Designing a small binder for a pentapeptide repeat protein

The target is a pentapeptide repeat protein from Microseira wollei, and the sequence used here may be just one domain of it. The site lies on its loops, where hydrophobic and charged side chains sit close together.

Target sequence: MLNNADLRNAQLDGVKLVIADLSNADLTHASWRKAKLMGAILRDSNLSGADLSYADLSDADLRNAKLVGAKLVGANLSAADLSGADLSGANLEGAELSDAKL

The starting design is a helical minibinder of 80 residues: QSYSKEDFEEFFRHVDKVARRVTSEEDLYDIADDGRENLLEMLEKRDPDGDFNDEERIQRYDDMIDEIIREFEESEEDDD

A model of the two together, with the target as the first chain:
């Protein structure tokens, strides 16, 4: 179980954590490039400064997540729930946001 | 905080939607396993005043996953 986990600065490029419960986790500055996070539960997590470039976050639950300054370049956020998320300073260049809730 | 009945309904819909969109058997089994772990954690944190049947929730999850796996495998049998 990874809810409430401290994964600050973790190197998690390419990992597979589909449907994983990462709610309330501290993921600041973690690297998740190209990670498979389809349906990951990231509610209330802190992803500030994280690198999620090219990650598959389709259908992810990101409600109330902090994504301040996060890199989301080319990320797949299709159907993700970003309600209440803080995207201040996030880089969404090339991200796929079809059906995402903001 | 604790999980309500509505939280379980939303969770089941979430897993169902994600599981039906994957195109590989490996991803499907990963979703099934991780989702089941999440359900068990939710049941430990459920609203203690709620009217919950843990065995019913687990069986409902397993039935949903079994249906999705069966549909996935049937499509692959036609390819053989």

All structures and binding effects described here are predicted by computation, not measured in a laboratory. Each variant is made from the best design so far, the incumbent, and compared with it. Mutations are always in the binder. The starting design has no reliably predicted position on the target, so its residues have no dependable contacts at first.

What happens with arginine in place of Lys17, in the binder's first helix?

Result: The variant ranks about the same, and the starting design stays. Arg17 only grazes the target's Asp59, so trading one positive side chain for another seems to add little.

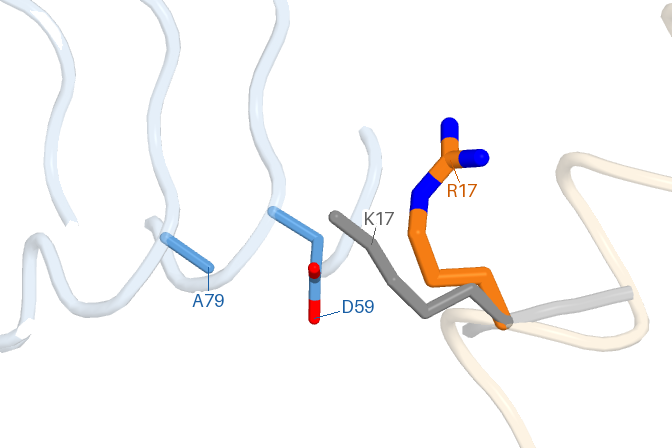
Arginine in place of Lys17 is shown with the target's Asp59 and Ala79, with the old side chain gray, the new one orange and target residues blue. These views use one predicted model apiece and draw its polar contacts as dashes; the description keeps to bonds found in a majority of the models.

How does the second helix respond to alanine in place of Glu26 and arginine in place of both Glu37 and Glu41?

Result: This variant ranks worse. The helix becomes much less acidic, but the binder still has no settled placement, so contacts cannot explain the drop.

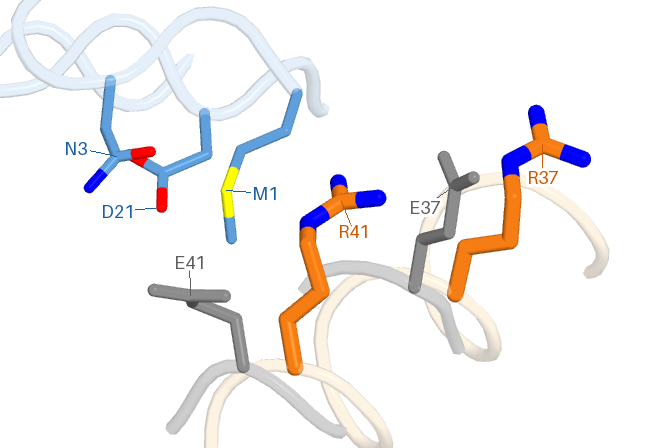
Arginines in place of Glu37 and Glu41 are shown with the target's Met1, Asn3 and Asp21.

What about serine in place of Arg21 in the first helix, with aspartate in place of Glu26 and phenylalanine in place of Glu41 in the second?

Result: The combination ranks worse. Its position on the target remains uncertain, and no single mutation can be blamed.

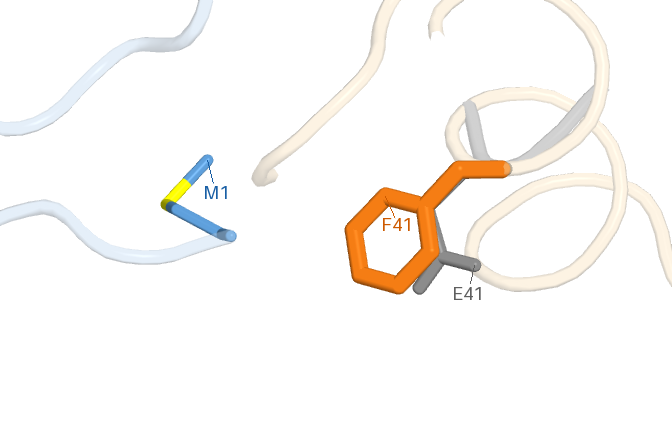
Phenylalanine in place of Glu41 is shown with the target's Met1, the old binder overlaid on the new pose.

What comes of glutamate in place of the loop residue Tyr3, glutamine in place of Asn38 and arginine in place of Glu41?

Result: The ranking is essentially unchanged, and the starting design remains the incumbent. There is still no dependable interface to interpret.

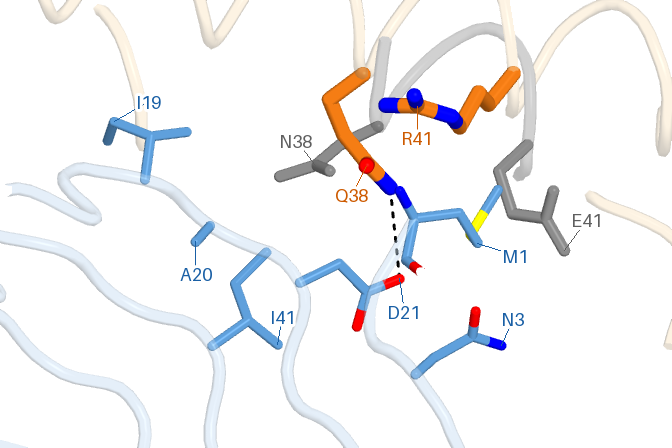
Glutamine in place of Asn38 and arginine in place of Glu41 are shown with the target's Met1, Asn3 and Ile19 through Asp21.

What does glycine in place of Asp34 do, midway along the second helix?

Result: It ranks far better and becomes the incumbent. The binder now has a credible placement, with Gly34 lightly brushing the target's Val18 and Ile19. Glycine usually destabilizes a helix, but here the missing side chain probably lets the helix lie close to a hydrophobic patch where a charged aspartate would fit poorly.

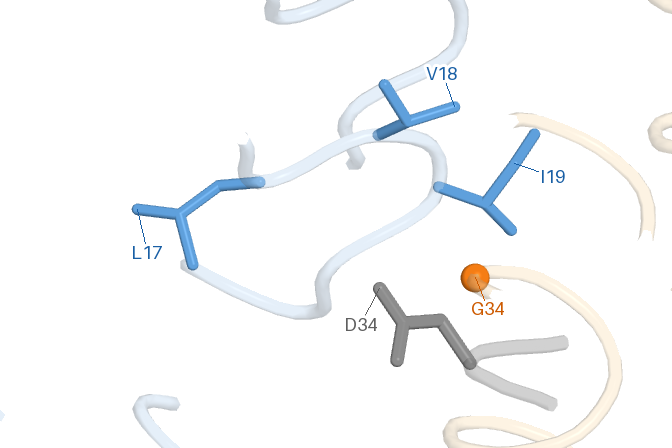
Glycine in place of Asp34 is shown with the target's Leu17, Val18 and Ile19.

The binder's Asn38 now hydrogen-bonds to the backbone of the target's Ile19. How does glutamine in its place compare?

Result: The two rank about equally, so asparagine stays. Gln38 reaches the target's Asp21 instead, resting against it and bonding to its backbone. One backbone hydrogen bond appears to be worth about as much as the other.

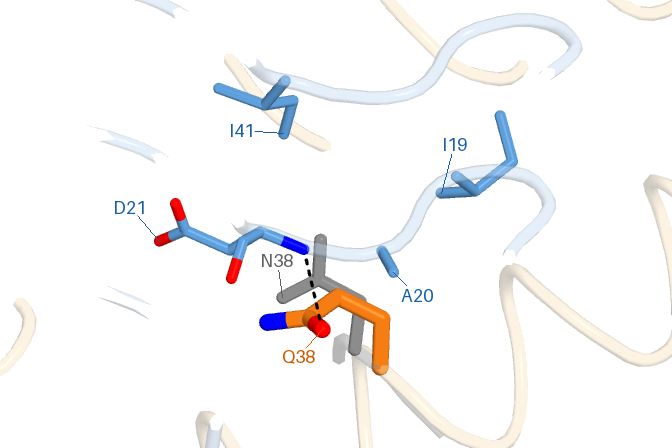
Glutamine in place of Asn38 is shown with the target's Ile19, Ala20, Asp21 and Ile41.

What if leucine goes in place of Phe11, tyrosine in place of Lys17 and isoleucine in place of Asn38? Phe11 lies against the target's Ile19, Asn38 bonds to that residue's backbone, and Lys17 skims the target's Asp59 and Ala79.

Result: The variant ranks far worse and has no reliable placement. Shrinking Phe11 and removing the amide of Asn38 could both loosen the hold on the target's Ile19, though their effects cannot be separated from that of Tyr17.

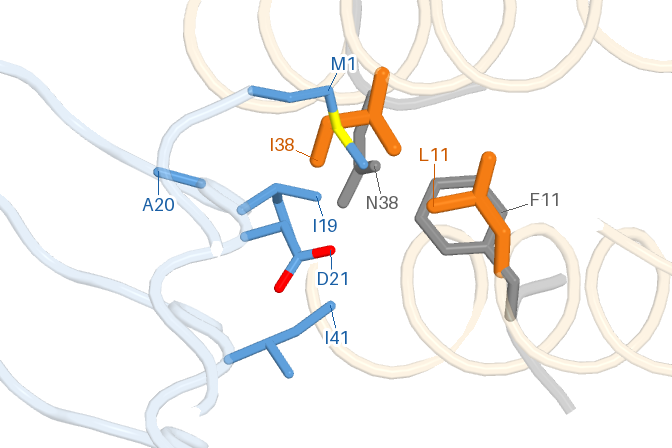
Isoleucine in place of Asn38 and leucine in place of Phe11 are shown with the target's Met1, Ile19 through Asp21, and Ile41.

How does the binder fare with glutamine in place of His14, glutamate in place of Asp30 and phenylalanine in place of Gly34? His14 rests on the target's Gly39 and bonds to its backbone, Asp30 forms salt bridges with the target's Lys16 and Lys36, and Gly34 sits by the target's Val18 and Ile19.

Result: It ranks far worse, and its placement becomes uncertain. A bulky ring at position 34 is a plausible cause, but the other mutations also alter contact residues.

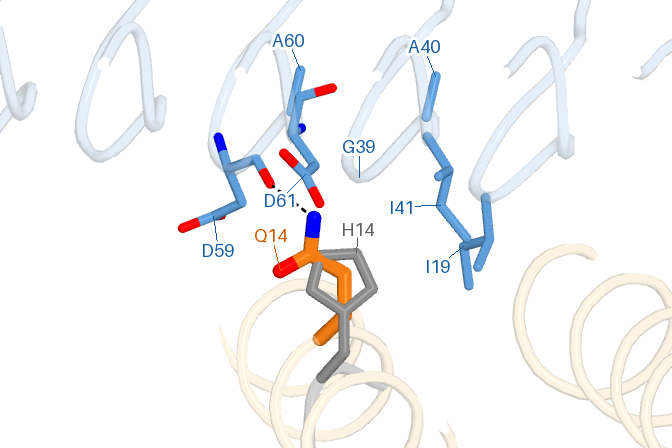
Glutamine in place of His14 is shown with the target's Ile19, Gly39 through Ile41, and Asp59 through Asp61.

What happens with only methionine in place of Gly34, beside the target's Val18 and Ile19?

Result: The design ranks worse. Met34 nestles against the target's Ile19 and Ala20, and the binder gains contacts with the target's Lys16, Met38 and Asp59. However, the binder's Tyr3 loses its hydrogen bond to the target's Asp21, Phe11 leaves the target's Ile19, and Arg21 leaves the target's Ala79. Even a hydrophobic side chain here seems to shift the binder out of its preferred fit.

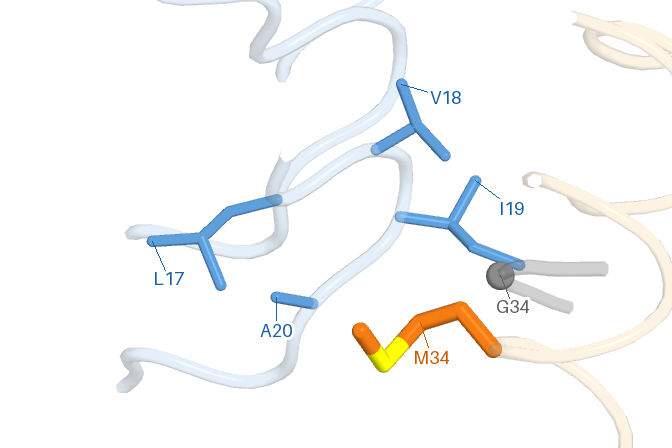
Methionine in place of Gly34 is shown with the target's Leu17 through Ala20.

What is the effect of glutamine in place of Asn38, asparagine in place of Lys45 and glutamine in place of Asp80? Asn38 bonds to the backbone of the target's Ile19, Lys45 touches the target's Met1, and the terminal Asp80 makes no lasting contact.

Result: This variant ranks better, and all three mutations are carried forward. Gln38 lies against the target's Ala20 and Asp21 and bonds to the latter's backbone. Asn45 still touches the target's Met1, Gln80 stays free, and the binder's Asp27 loses a salt bridge with the target's Lys36. Since Gln38 alone made no difference, the gain probably involves the other mutations, but the contacts do not show how.

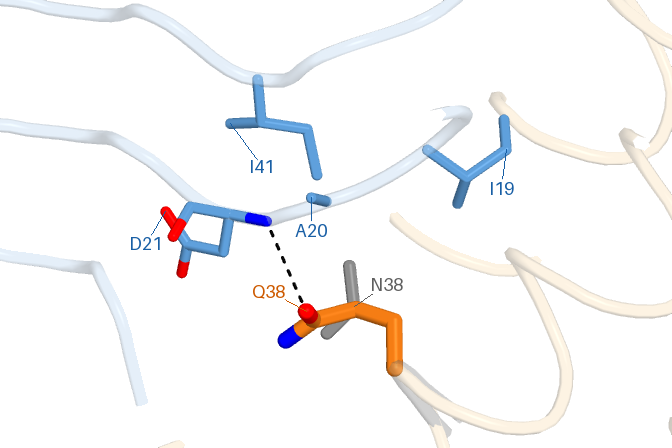
Glutamine in place of Asn38 is shown with the target's Ile19, Ala20, Asp21 and Ile41.

The binder's Asp27, in the second helix, lies against the target's Met38. How does leucine in its place perform?

Result: Leucine ranks far worse. It touches the same methionine, while the binder's Arg21 slips away from the target's Ala79. These contacts do little to explain so large a fall. One possibility is that the negative charge matters near the target's Lys36 even without a steady salt bridge.

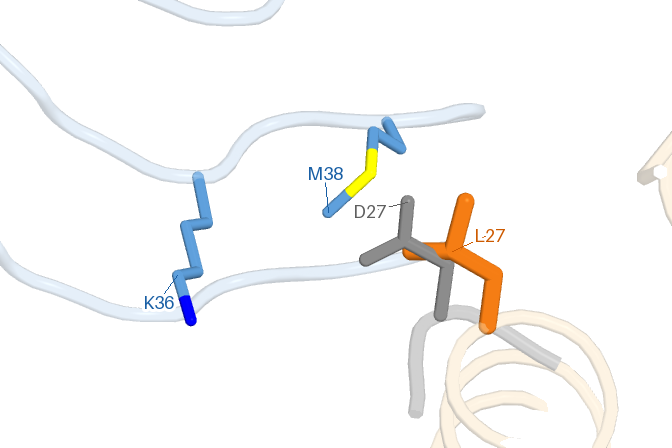
Leucine in place of Asp27 is shown with the target's Lys36 and Met38.

The binder's Arg21 forms a salt bridge with the target's Asp59 and presses against both that residue and the target's Ala79. What does lysine in its place do?

Result: The lysine variant ranks worse. It keeps the salt bridge but loses the packing. Charge alone therefore seems insufficient, and arginine's longer reach and broad, flat tip probably suit this surface.

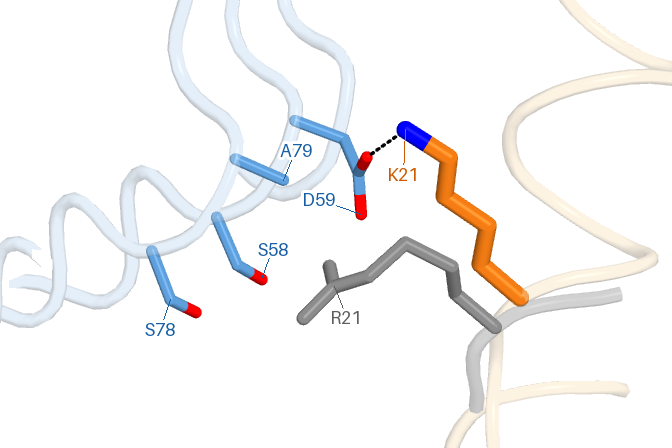
Lysine in place of Arg21 is shown with the target's Ser58, Asp59, Ser78 and Ala79.

What follows from valine in place of Phe11, glutamate in place of Arg21 and lysine in place of Glu41? Phe11 contacts the target's Ile19, Arg21 pairs with the target's Asp59, and Glu41 touches the target's Met1 and bonds to its backbone.

Result: Together they rank far worse. Val11 makes no lasting contact, Glu21 brings a negative charge close to the target's Asp59, and Lys41 only skims the target's Met1. The binder's Gln38 also leaves the target's Ala20. Repulsion and lost packing may both contribute.

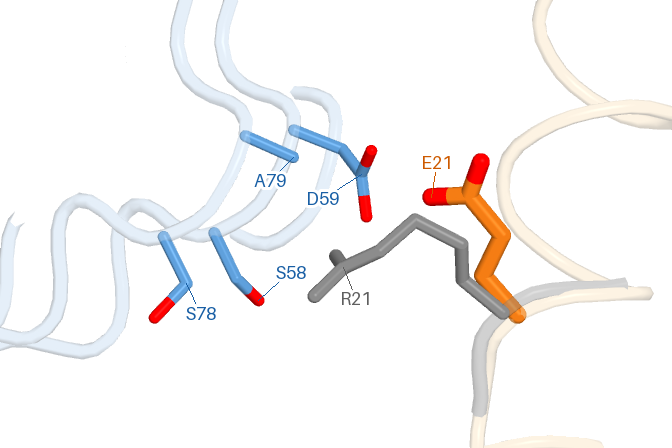
Glutamate in place of Arg21 is shown with the target's Ser58, Asp59, Ser78 and Ala79.

The binder's Gly35 makes only faint contact with the target's Ile19. What happens with glutamine in its place?

Result: The variant ranks far worse, with no dependable placement left. As at position 34, there is probably little room for a side chain. A faint contact can mark a spot where the backbone needs to come close.

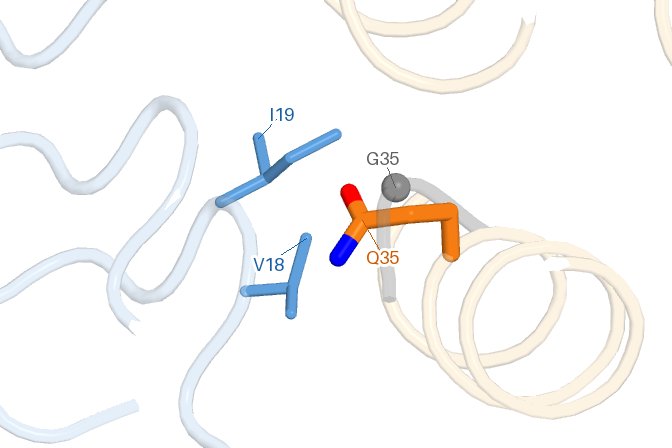
Glutamine in place of Gly35 is shown with the target's Val18 and Ile19.

How about valine in place of Gln1, isoleucine in place of Val15 and leucine in place of Arg21? Gln1 hydrogen-bonds to the target's Asn3, Val15 rests on the target's Ile19, and Arg21 engages the target's Asp59 and Ala79.

Result: This set ranks far worse and leaves the binder's position unresolved. Leucine cannot form a salt bridge, so losing Arg21 is a likely contributor, although the other mutations may share the cost.

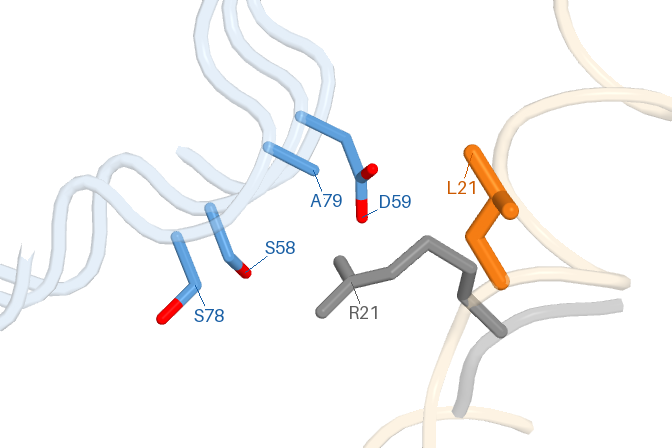
Leucine in place of Arg21 is shown with the target's Ser58, Asp59, Ser78 and Ala79.

What do methionine in place of Val22, valine in place of Ile31 and serine in place of Asp79 do together? Ile31 sits against the target's Val18 and Ile19, while Val22, in a loop, and Asp79, in the third helix, have no lasting contacts.

Result: They rank better, giving a new incumbent with all three. Val31 keeps the same partners, Met22 lightly reaches the target's Met38, Ser58 and Asp59, and Ser79 stays clear. The binder's Asp27 regains its salt bridge with the target's Lys36. A smaller residue at position 31 may let the helix settle closer, but no variant tests that alone.

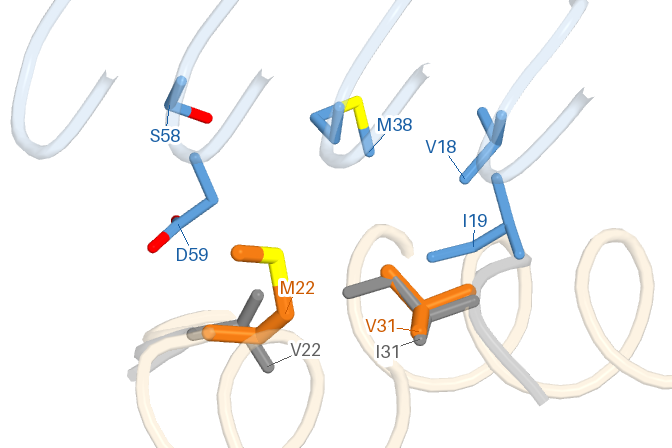
Valine in place of Ile31 and methionine in place of Val22 are shown with the target's Val18, Ile19, Met38, Ser58 and Asp59.

What happens with isoleucine in place of both Val15 and Asp30, and methionine in place of Gln38? Val15 touches the target's Ile19, Asp30 pairs with the target's Lys16 and Lys36, and Gln38 bonds to the backbone of the target's Asp21.

Result: The variant ranks worse. Ile15 keeps the old contact, Ile30 lies against the target's Lys16, Val18 and Lys36, and the binder's Met38 covers the target's Ile19 through Asp21. The salt bridges from position 30 and the hydrogen bond from position 38 are gone, as is the bridge from the binder's Glu26 to the target's Lys36. The binder's Val31 also trades the target's Val18 for the target's Met38. The added packing apparently does not repay the lost polar interactions.

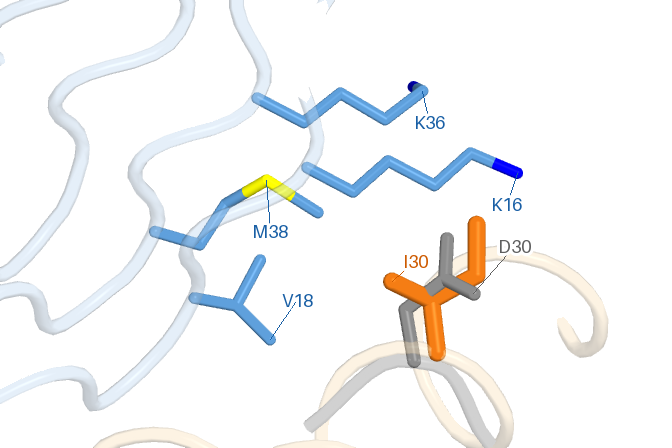
Isoleucine in place of Asp30 is shown with the target's Lys16, Val18, Lys36 and Met38.

The best design overall carries Met22, Val31, Gly34, Gln38, Asn45, Ser79 and Gln80. It ranks far better than the start and has a confidently predicted interface.

Its sequence is: QSYSKEDFEEFFRHVDKVARRMTSEEDLYDVADGGREQLLEMLENRDPDGDFNDEERIQRYDDMIDEIIREFEESEEDSQ

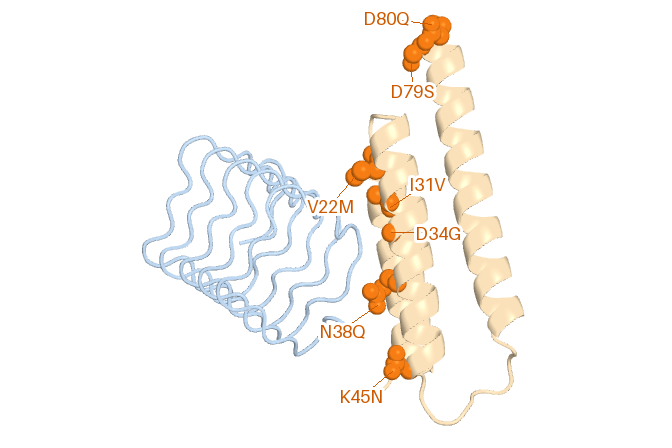
The final complex is shown with the target pale blue, the binder pale orange and side chains that differ from the start as orange spheres.

The predictions favor a binder that fits closely around the target's Val18 and Ile19. The binder's Phe11, Val15, Val18 and Val31 supply hydrophobic packing there, while glycines at positions 34 and 35 appear to leave the necessary room.

Around that center, the predictions favor matched charges. The binder's Arg21 provides both a salt bridge to the target's Asp59 and packing against the target's Ala79. The binder's acidic Glu26, Asp27 and Asp30 meet the target's Lys36, with Asp30 also reaching the target's Lys16, and the binder's Glu10 pairs with the target's Arg43 and Arg63. Hydrogen bonds complete the modelled interface, from the binder's His14 to the backbone of the target's Gly39, from Gln38 and Tyr3 to the target's Asp21, and from Glu41 to the backbone of the target's Met1.

The clearest things to avoid, judging by single mutations, are bulk at binder positions 34 and 35, leucine at 27 and even the conservative lysine at 21. Combined mutations also suggest caution about shrinking Phe11 or making positions 30 and 38 hydrophobic.